Side-chain swaps in a minibinder against ribosomal RNA small subunit methyltransferase A

The target was ribosomal RNA small subunit methyltransferase A from Tissierellia, or possibly one domain of it. Its binding site was mostly helical, with aromatic, aliphatic and small polar side chains among several charged ones.

Target sequence: MDRLFKPSVLVQILEEFGFRFTKSLGQNFLIDGNIVRRIADGAGVEEGSNVLEIGPGVGTLTEELLLRGANVLAVEIDKNLVDIHKKTLNYDRVKIIYDDFLRLDTEEIKSYLKGPIKVVANLPYYVTTPIITKILESDLEVESITVMVQKEVANRFAAEAGTKDYGSLSVFINYYAEPKYLFSVPKSVFMPKPNVDSAVVKLEIKKHREDIDKDKLFRVVRGAFSKRRKTILNALSTYGFKNITKTEIAEALKISGIDANRRGETLSPEEFMVLSINFPKIED

Starting binder, 68 residues with three helices: MDKFEKFLKIYNKYYDRNKNLLKYLALLFSLYQFNGDDDDEAEKLAQVDVSDEDKKEFEKELKEVFKK

Predicted starting complex, target first:
């Protein structure tokens, strides 16, 4: 059988198994071998790599990972793909769990993948953030996450302070990882064609600061971005922190070396971390 | 971490109800976690076919998770 990224092969398999590619399946399948190979290259997948793939679909990218000699655990929510995978992914080095990744126990992942994990995913827009949050906040030993997402989400992941795409998500990602925008993916390389272009982003996992109270940090960050057009002092002061005065916020900014007249979008992730350390205790 | 676990309890509570509710909850989590930085997220929420009663219920539950 020829490669799964070829449209003729994909159509033949779906006809053989009585599938009709409709929007009811909810999937957009990669039909471009160059894009498939570039994703695997960007993820650094090589012989012996331990790969967690989220949303393999019919297995187009999964096939490439396996041909490179990876050990793959794939998580697929669509149980209708079982019989297709028996034909398309008949390898000893692949295990497929048919479940919703958000509900999956990470101990099950660890039972199949021993050692550092490279995560590879083609994510629907609505589930992207919860899935990334689960992975980043888990006890999995993850060295990188390579995701194909809508282009605007990718831009937010990799945005630098002071740019229009920079926001709370950008700071959250930076706390856990070093994001790298790898390349754009035109919508024409999917079947069916999505409404928007995609992009591939690599999140290189880093050792995060253990001296940071993450909950406090991200509450401060949410406050700072609540009013993007206002100064950081005014945004934080009007956000509604319980029993925290404008004077206390101004003092925290001063101790942190942050000009109170700056907009929150100009603060680097490092500046947010310093601010969170000096910020008053946030009560529930 | 703690907020994500509370979100998952809500997600699991409604898991078998229908796919539109789960899609709405996932988008709403992203909106509240990141303070609505993405105007496109709000547009995507508006496109999900979920009743106004369910929207109000989910917003109430998730607002408690993301108390200021």
């Amino acid at each position: 059988m020829d490669r799964l990224f070829k449209p003729s092969v994909l159509v033949q398999i779906l006809e053989e198994f009585g599938f009709r590619f409709t929007k009811s399946l909810g999937q957009n399948f990669l039909i471009d071998g160059n894009i498939v190979r570039r994703i695997a290259d960007g993820a650094g997948v090589e012989e012996g790599s331990n790969v967690l793939e989220i949303g393999p679909g019919v297995g187009t990218l999964t096939e490439e990972l396996l041909l490179r000699g990876a050990n793959v655990l794939a998580v697929e929510i669509d149980k209708n793909l079982v019989d297709i995978h028996k034909k398309t992914l008949n390898y000893d080095r692949v295990k497929i769990i048919y479940d919703d990744f958000l509900r999956l126990d990470t101990e099950e992942i660890k039972s199949y993948l021993k050692g550092p994990i490279k995560v590879v995913a083609n994510l629907p827009y609505y589930v992207t953030t919860p899935i990334i949050t689960k992975i980043l906040e888990s006890d999995l030993e993850v060295e990188s996450i390579t995701v194909m997402v809508q282009k605007e989400v990718a831009n937010r992941f990799a945005a630098e302070a002071g740019t229009k795409d920079y926001g709370s998500l950008s700071v959250f990602i930076n706390y856990y990882a070093e994001p790298k925008y790898l390349f754009s993916v035109p919508k024409s390389v999917f079947m069916p064609k999505p409404n928007v272009d995609s992009a591939v982003v690599k999140l290189e996992i880093k050792k995060h600061r253990e001296d940071i109270d993450k909950d406090k940090l991200f509450r401060v960050v949410r406050g700072a971005f609540s009013k993007r057009r206002k100064t950081i002092l005014n945004a934080l002061s009007t956000y509604g922190f319980k029993n925290i005065t404008k004077t206390e916020i101004a003092e925290a900014l001063k101790i942190s070396g942050i000009d109170a007249n700056r907009r929150g979008e100009t603060l680097s992730p490092e500046e947010f971390m310093v601010l969170s350390i000096n910020f008053p205790k946030i009560e529930d | 971490m703690d907020k994500f676990e509370k979100f998952l309890k809500i997600y699991n509570k409604y898991y078998d109800r229908n796919k539109n509710l789960l899609k709405y909850l996932a988008l709403l989590f992203s909106l509240y976690q990141f303070n609505g930085d993405d105007d496109d997220e709000a547009e995507k929420l508006a496109q999900v076919d979920v009743s106004d009663e369910d929207k109000k219920e989910f917003e109430k539950e998730l607002k408690e998770v993301f108390k200021k």

All structures and effects on binding described here were computed, not measured. Every swap was in the binder, and residues numbered 100 or higher belong to the target.

1. In F29L/S30D/D40G, Phe29 and Ser30 of helix 2 had rested on the target's Pro130 and Thr133 and on Thr129, respectively, while Asp40 of helix 3 had lain near like-charged Glu152. Predicted binding was far weaker than for the start, with no reliable placement on the target. A smaller side chain at 29 or a buried charge at 30 may have been responsible.

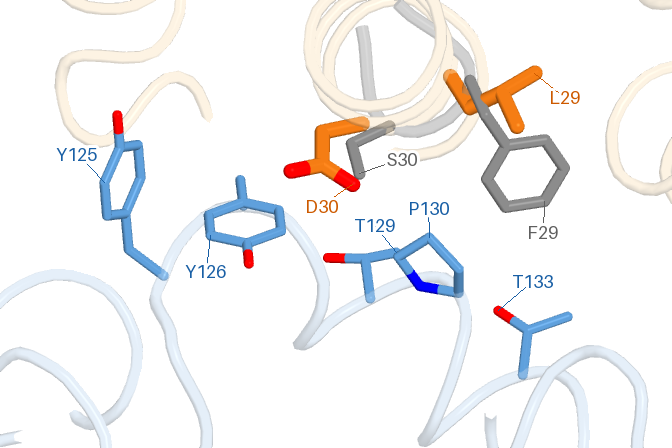
S30D and F29L, overlaid on the earlier pose near Thr129, Pro130 and Thr133, with old side chains gray, new ones orange and target residues blue. Only one of the repeated predictions is pictured each time, with dashes for its possible hydrogen bonds; some don't hold up in repeat predictions, and the text doesn't count them.

2. S30Q/N35W/D40Y changed Ser30 and Asp40 again, along with loop residue Asn35, which had touched Ser226 and hydrogen-bonded to the backbone of Arg222. The variant ranked better and became the best design so far. Gln30 hydrogen-bonded to Thr129, Trp35 lay against Arg156, and Tyr40 found no lasting partner. Relief of the repulsion with Glu152 was one plausible contribution.

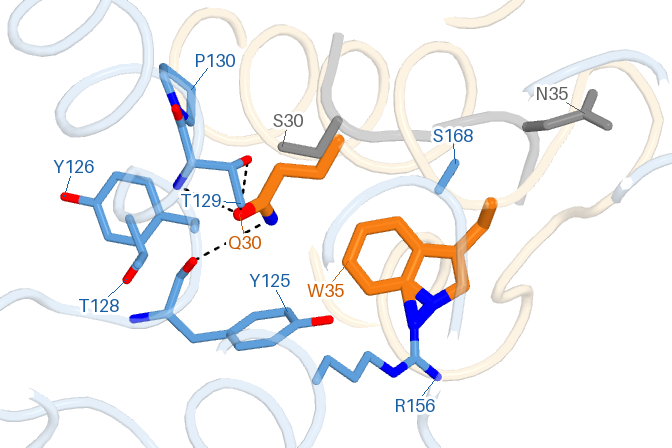
N35W and S30Q with the target's Thr129, Pro130, Arg156 and Ser168.

3. Y32Q replaced a helix 2 tyrosine that had met the target only through a backbone hydrogen bond to Arg222. The calculation strongly disfavored it and gave no dependable binding arrangement. The contacts did not explain this, though the ring may have supported the binder's own fold.

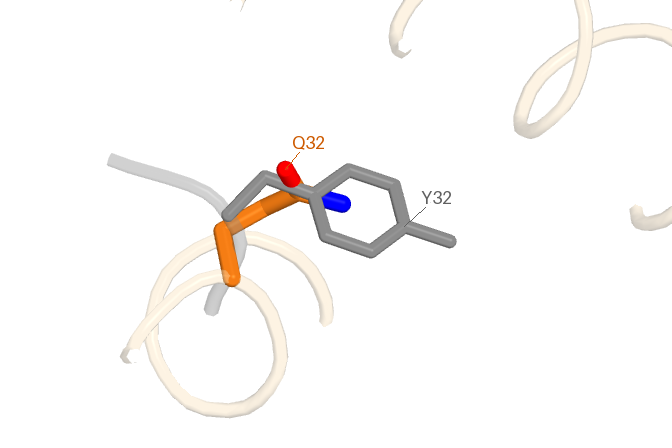
Y32Q, with no target residue near enough to draw.

4. N12Y removed a helix 1 asparagine that had hydrogen-bonded to Arg103. It was predicted to bind worse. Tyr12 bonded to the backbone of Leu102 and Arg103, but the binder's Tyr11 lost its packing against Arg103, suggesting that the added ring disturbed its neighbor.

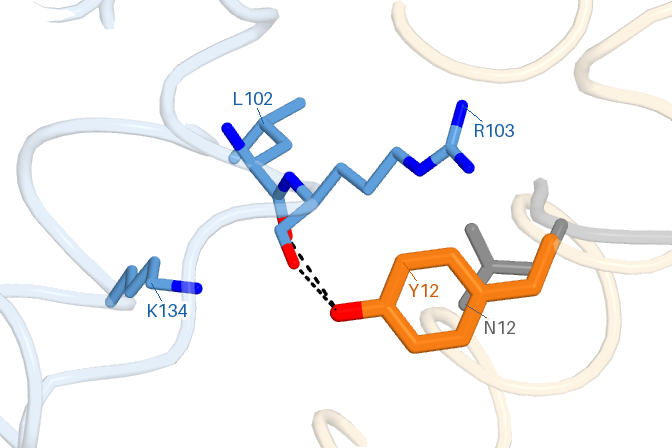
N12Y beside the target's Leu102, Arg103 and Lys134.

5. N12K/Y15R/Q30S altered the hydrogen-bonding Asn12 and Gln30, plus Tyr15 of helix 1, which had leaned on Asp100 and Arg103. The ranking was essentially unchanged, so variant 2 was kept. Ser30 still bonded to Thr129, while Lys12 and Arg15 both touched Arg103, probably at some electrostatic cost.

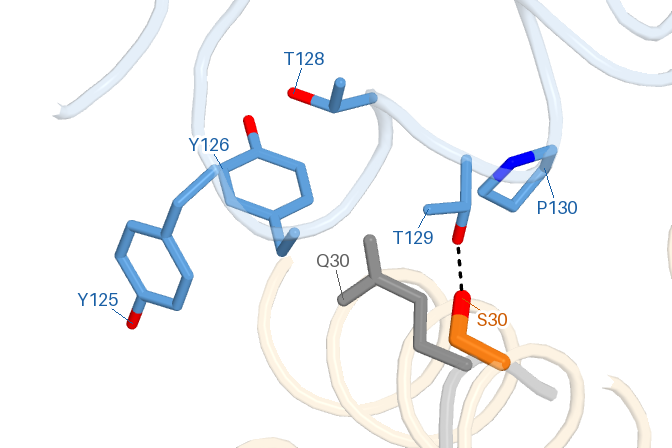
Q30S near the target's Tyr125, Thr129 and Pro130.

6. Q30S alone shortened the glutamine that had bonded to Thr129 and reached Pro130. It came out ahead in the prediction and became the best design so far. Ser30 held a hydrogen bond to Thr129, and the binder's Phe4, Leu8 and Phe34 gained packing, perhaps because the smaller residue allowed a closer fit. By inference, N12K/Y15R had canceled this benefit in variant 5.

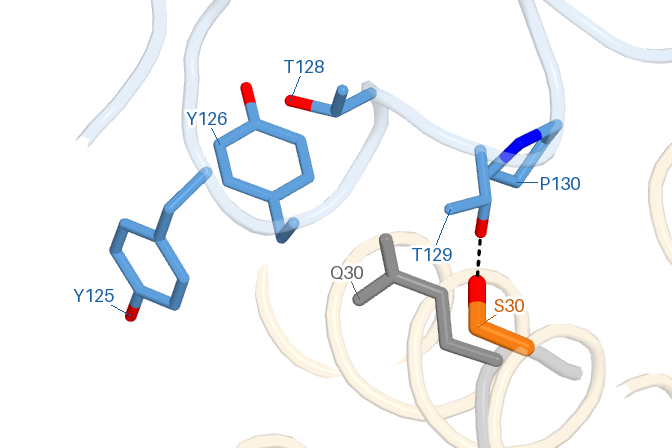
Q30S with the target's Tyr126, Thr129 and Pro130.

7. Q33L replaced a helix 2 glutamine that had only grazed Thr133, Ser168, Phe172 and Arg222. Predicted binding was weaker. Leu33 made a backbone hydrogen bond to Arg222 but gained no firm side-chain packing, so this partly polar spot may have offered little to a hydrophobic group.

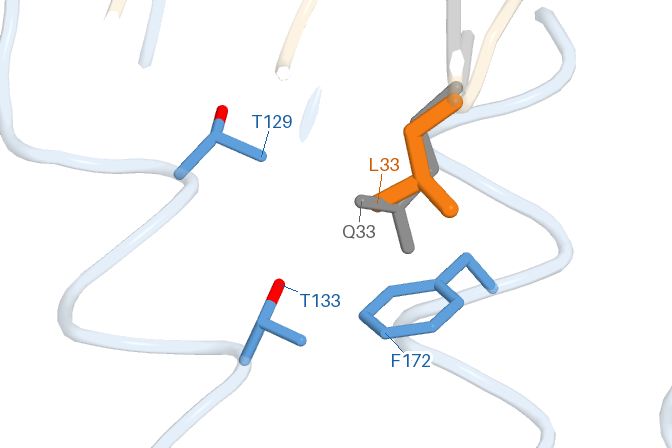
Q33L among the target's Thr129, Thr133 and Phe172.

8. N12S trimmed the asparagine bonded to Arg103, and the variant ranked worse. Ser12 scarcely reached the arginine, and the binder's Phe4 and Leu8 lost contacts with Leu102 and Arg103, respectively. Together with N12Y, this suggested that asparagine had a suitable length for the hydrogen bond.

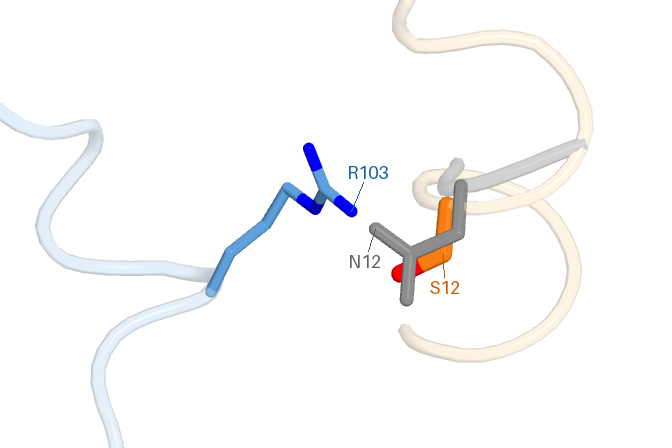
N12S next to the target's Arg103.

9. M1V/L27F/F34Y changed Met1, which had no stable contact, and two helix 2 residues: Leu27, against Tyr125 and Tyr126, and Phe34, nestled among Thr129, Ser168, Leu169 and Phe172. It came out far behind in the prediction. Yet Val1 bonded through its backbone to Glu137, Phe27 kept the same partners, and Tyr34 added hydrogen bonds, including one to Thr133. The cost may have come from crowding, from burying a hydroxyl, or from the binder's Trp35 leaving Arg222 and Ser226.

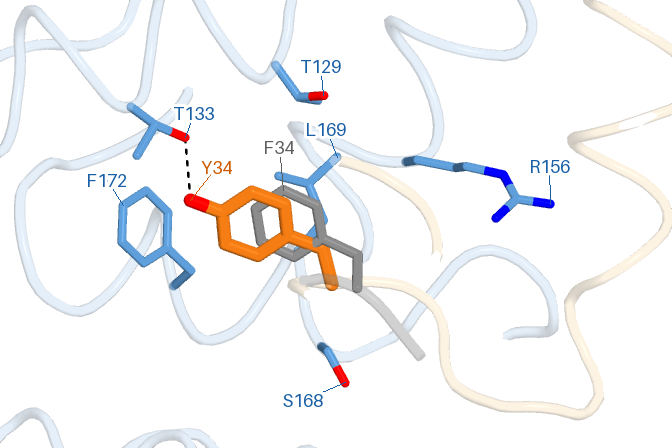
F34Y with the target's Thr129, Thr133, Ser168, Leu169 and Phe172.

10. S30F put a ring in place of the serine bonded to Thr129. The variant was predicted to bind far worse. Phe30 touched Thr129 and Leu169, but the hydrogen bond was gone and the binder's Phe4, Leu8 and Tyr40 lost contacts. Its bulk probably kept the binder from seating closely.

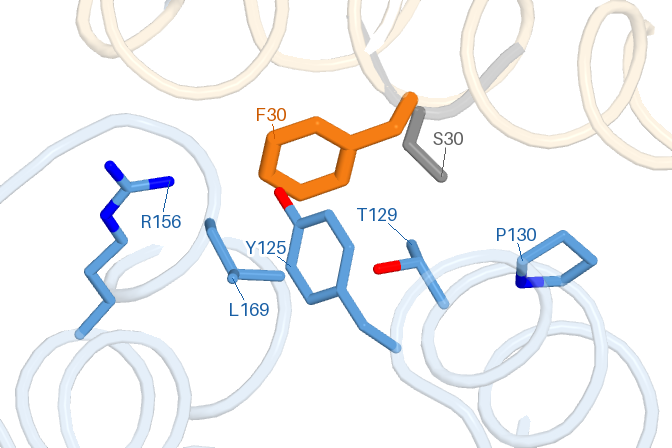
S30F near the target's Thr129 and Leu169.

11. In A26I/W35N/K68N, Ala26 of helix 2 had brushed Tyr126, Val127 and Pro130, Trp35 had lain on Arg222 and Ser226, and terminal Lys68 had bonded to Arg219 and Tyr239. The combination ranked far worse. Ile26 packed more fully, Asn35 only skimmed Ser168, and Asn68 kept both partners. The binder's Ser30 lost its bond to Thr129, possibly because isoleucine wedged the helix away, although no swap was isolated.

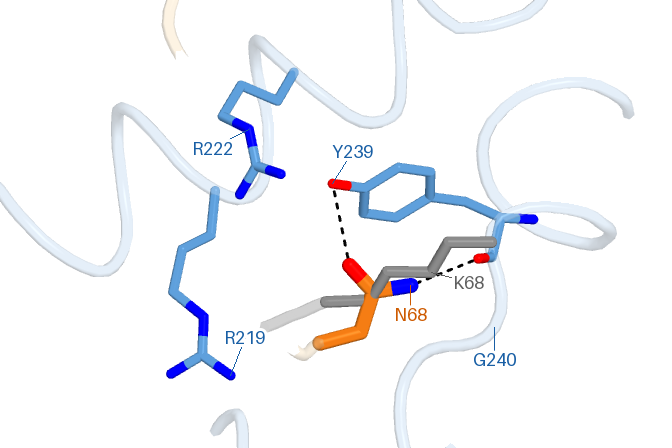
K68N with the target's Arg219, Tyr239 and Gly240.

12. Y15H/F34H/E41Q altered Tyr15 on Asp100 and Arg103, Phe34 in its pocket, and Glu41 of helix 3, which had formed a salt bridge with Arg156. Predicted binding was far weaker, and the binder could not be placed with confidence. A polar ring beside Leu169 and Phe172 and the loss of the charge pair were both plausible causes.

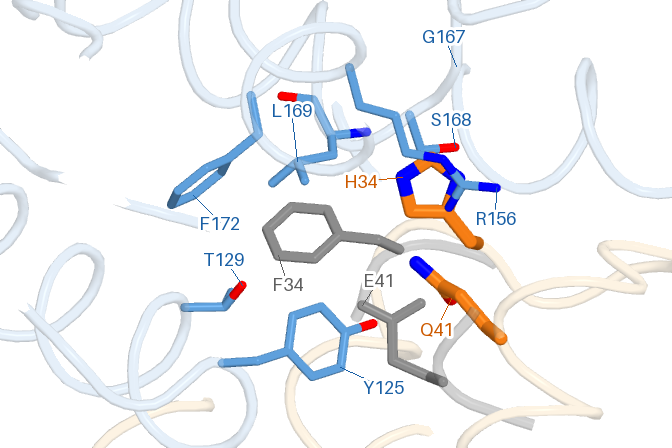
F34H and E41Q with the target's Arg156, Leu169 and Phe172.

13. D2S/W35N/G36L changed three loop residues: Asp2 had lacked a steady partner, Trp35 had rested on Arg222 and Ser226, and Gly36 had just reached Phe225. The calculation favored this variant, making it the best design so far. Ser2 grazed Glu137, Leu36 packed against Arg156, and Asn35 touched Phe225 while bonding to Ser168 and the Arg222 backbone. The loop at 35 and 36 probably fitted better, but no single swap could be credited.

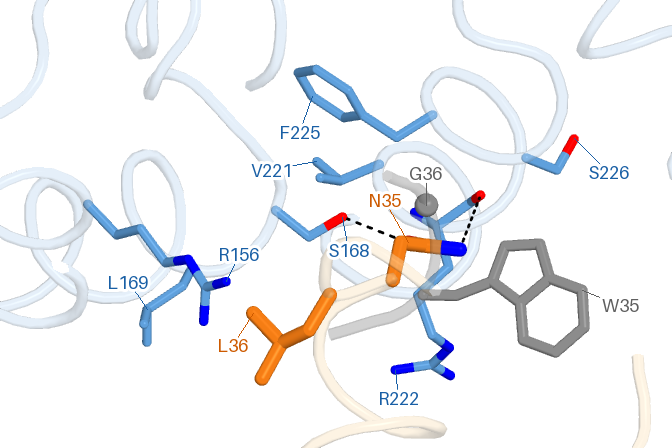
W35N and G36L with the target's Arg156, Ser168, Arg222 and Phe225.

14. In K3F/Q33Y/Y40D, Lys3 of helix 1 had formed a salt bridge with Asp215, Gln33 had bonded to Arg222, and Tyr40 had bonded to Gln150 while touching Tyr125 and Glu152. The variant came out behind in the prediction. Tyr33 lay against Phe172 and Arg222, Phe3 made no lasting contact, and Asp40 faced Glu152. Lost polar pairings and renewed repulsion likely outweighed the new contacts.

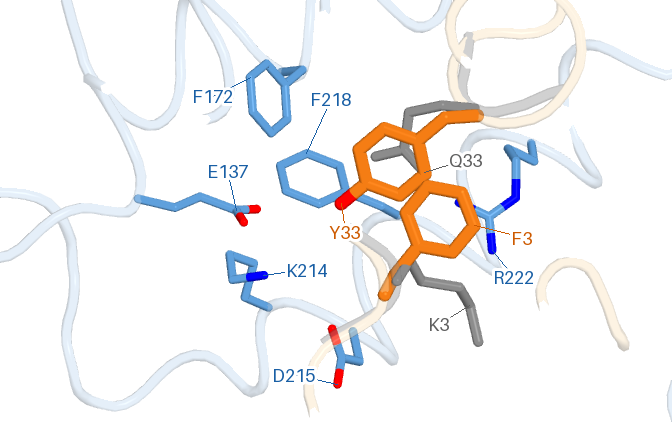
Q33Y and K3F near the target's Phe172, Asp215 and Arg222.

15. Y11A/K23F/F34L replaced Tyr11 of helix 1, which had bonded to Asp100 and covered Leu102 and Arg103, Lys23 of helix 2, which had rested on Tyr126, and the pocket residue Phe34. It was strongly disfavored by the calculation, and no trustworthy complex emerged. Removing two well-packed rings probably weakened two separate anchors.

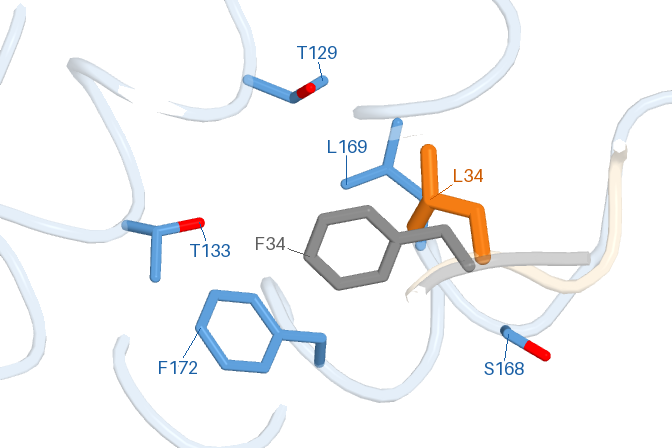
F34L, overlaid on the earlier pose, with the target's Thr129, Leu169 and Phe172.

16. Q47K changed a helix 3 glutamine with no persistent target contact. Predicted binding stayed about the same, and the swap was not kept. Lys47 also found no partner, as expected for a position outside the interface.

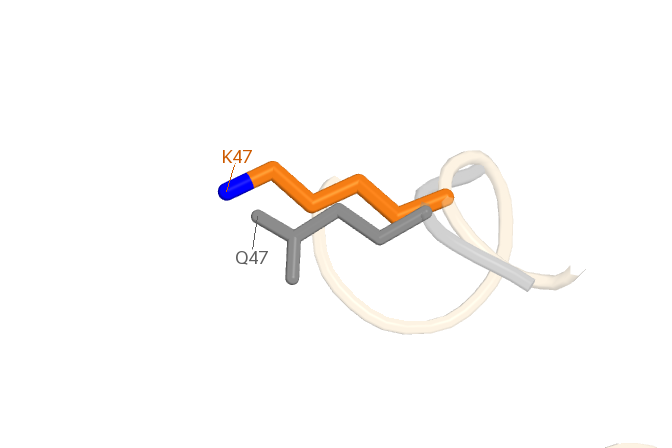
Q47K, with no target residue close enough to show.

Variant 13 was the best overall and was predicted to bind far better than the start, with a confidently modeled interface. Its net change was D2S/G36L/D40Y, since positions 30 and 35 had returned to their starting residues.

Final binder: MSKFEKFLKIYNKYYDRNKNLLKYLALLFSLYQFNLDDDYEAEKLAQVDVSDEDKKEFEKELKEVFKK

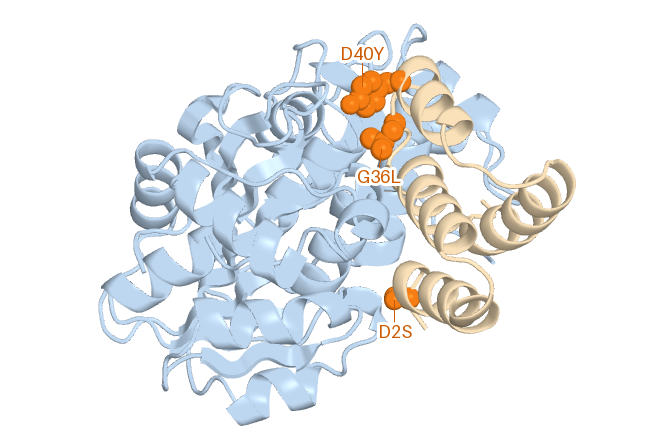
The final complex, with the target pale blue, the binder pale orange and the side chains of D2S/G36L/D40Y as orange spheres.

The predictions favored a binder with broad aromatic and aliphatic packing: Phe4 and Phe29 on the target's Pro130 and Thr133, Tyr11 and Tyr15 by Asp100 and Arg103, Leu27 on Tyr125 and Tyr126, and Phe34 against Leu169 and Phe172. Every variant that replaced Phe34 ranked far worse, though each carried other swaps. Single swaps supported a small hydrogen-bonding serine at 30, asparagine at 12, polar glutamine at 33 and tyrosine at 32. Combined swaps pointed less directly to lysine at 3, asparagine and leucine at 35 and 36, and neutral tyrosine at 40. The predictions argued against bulk at 30 and, more tentatively, against a more polar ring at 34, an acid beside the target's Glu152 and positive charges beside its Arg103.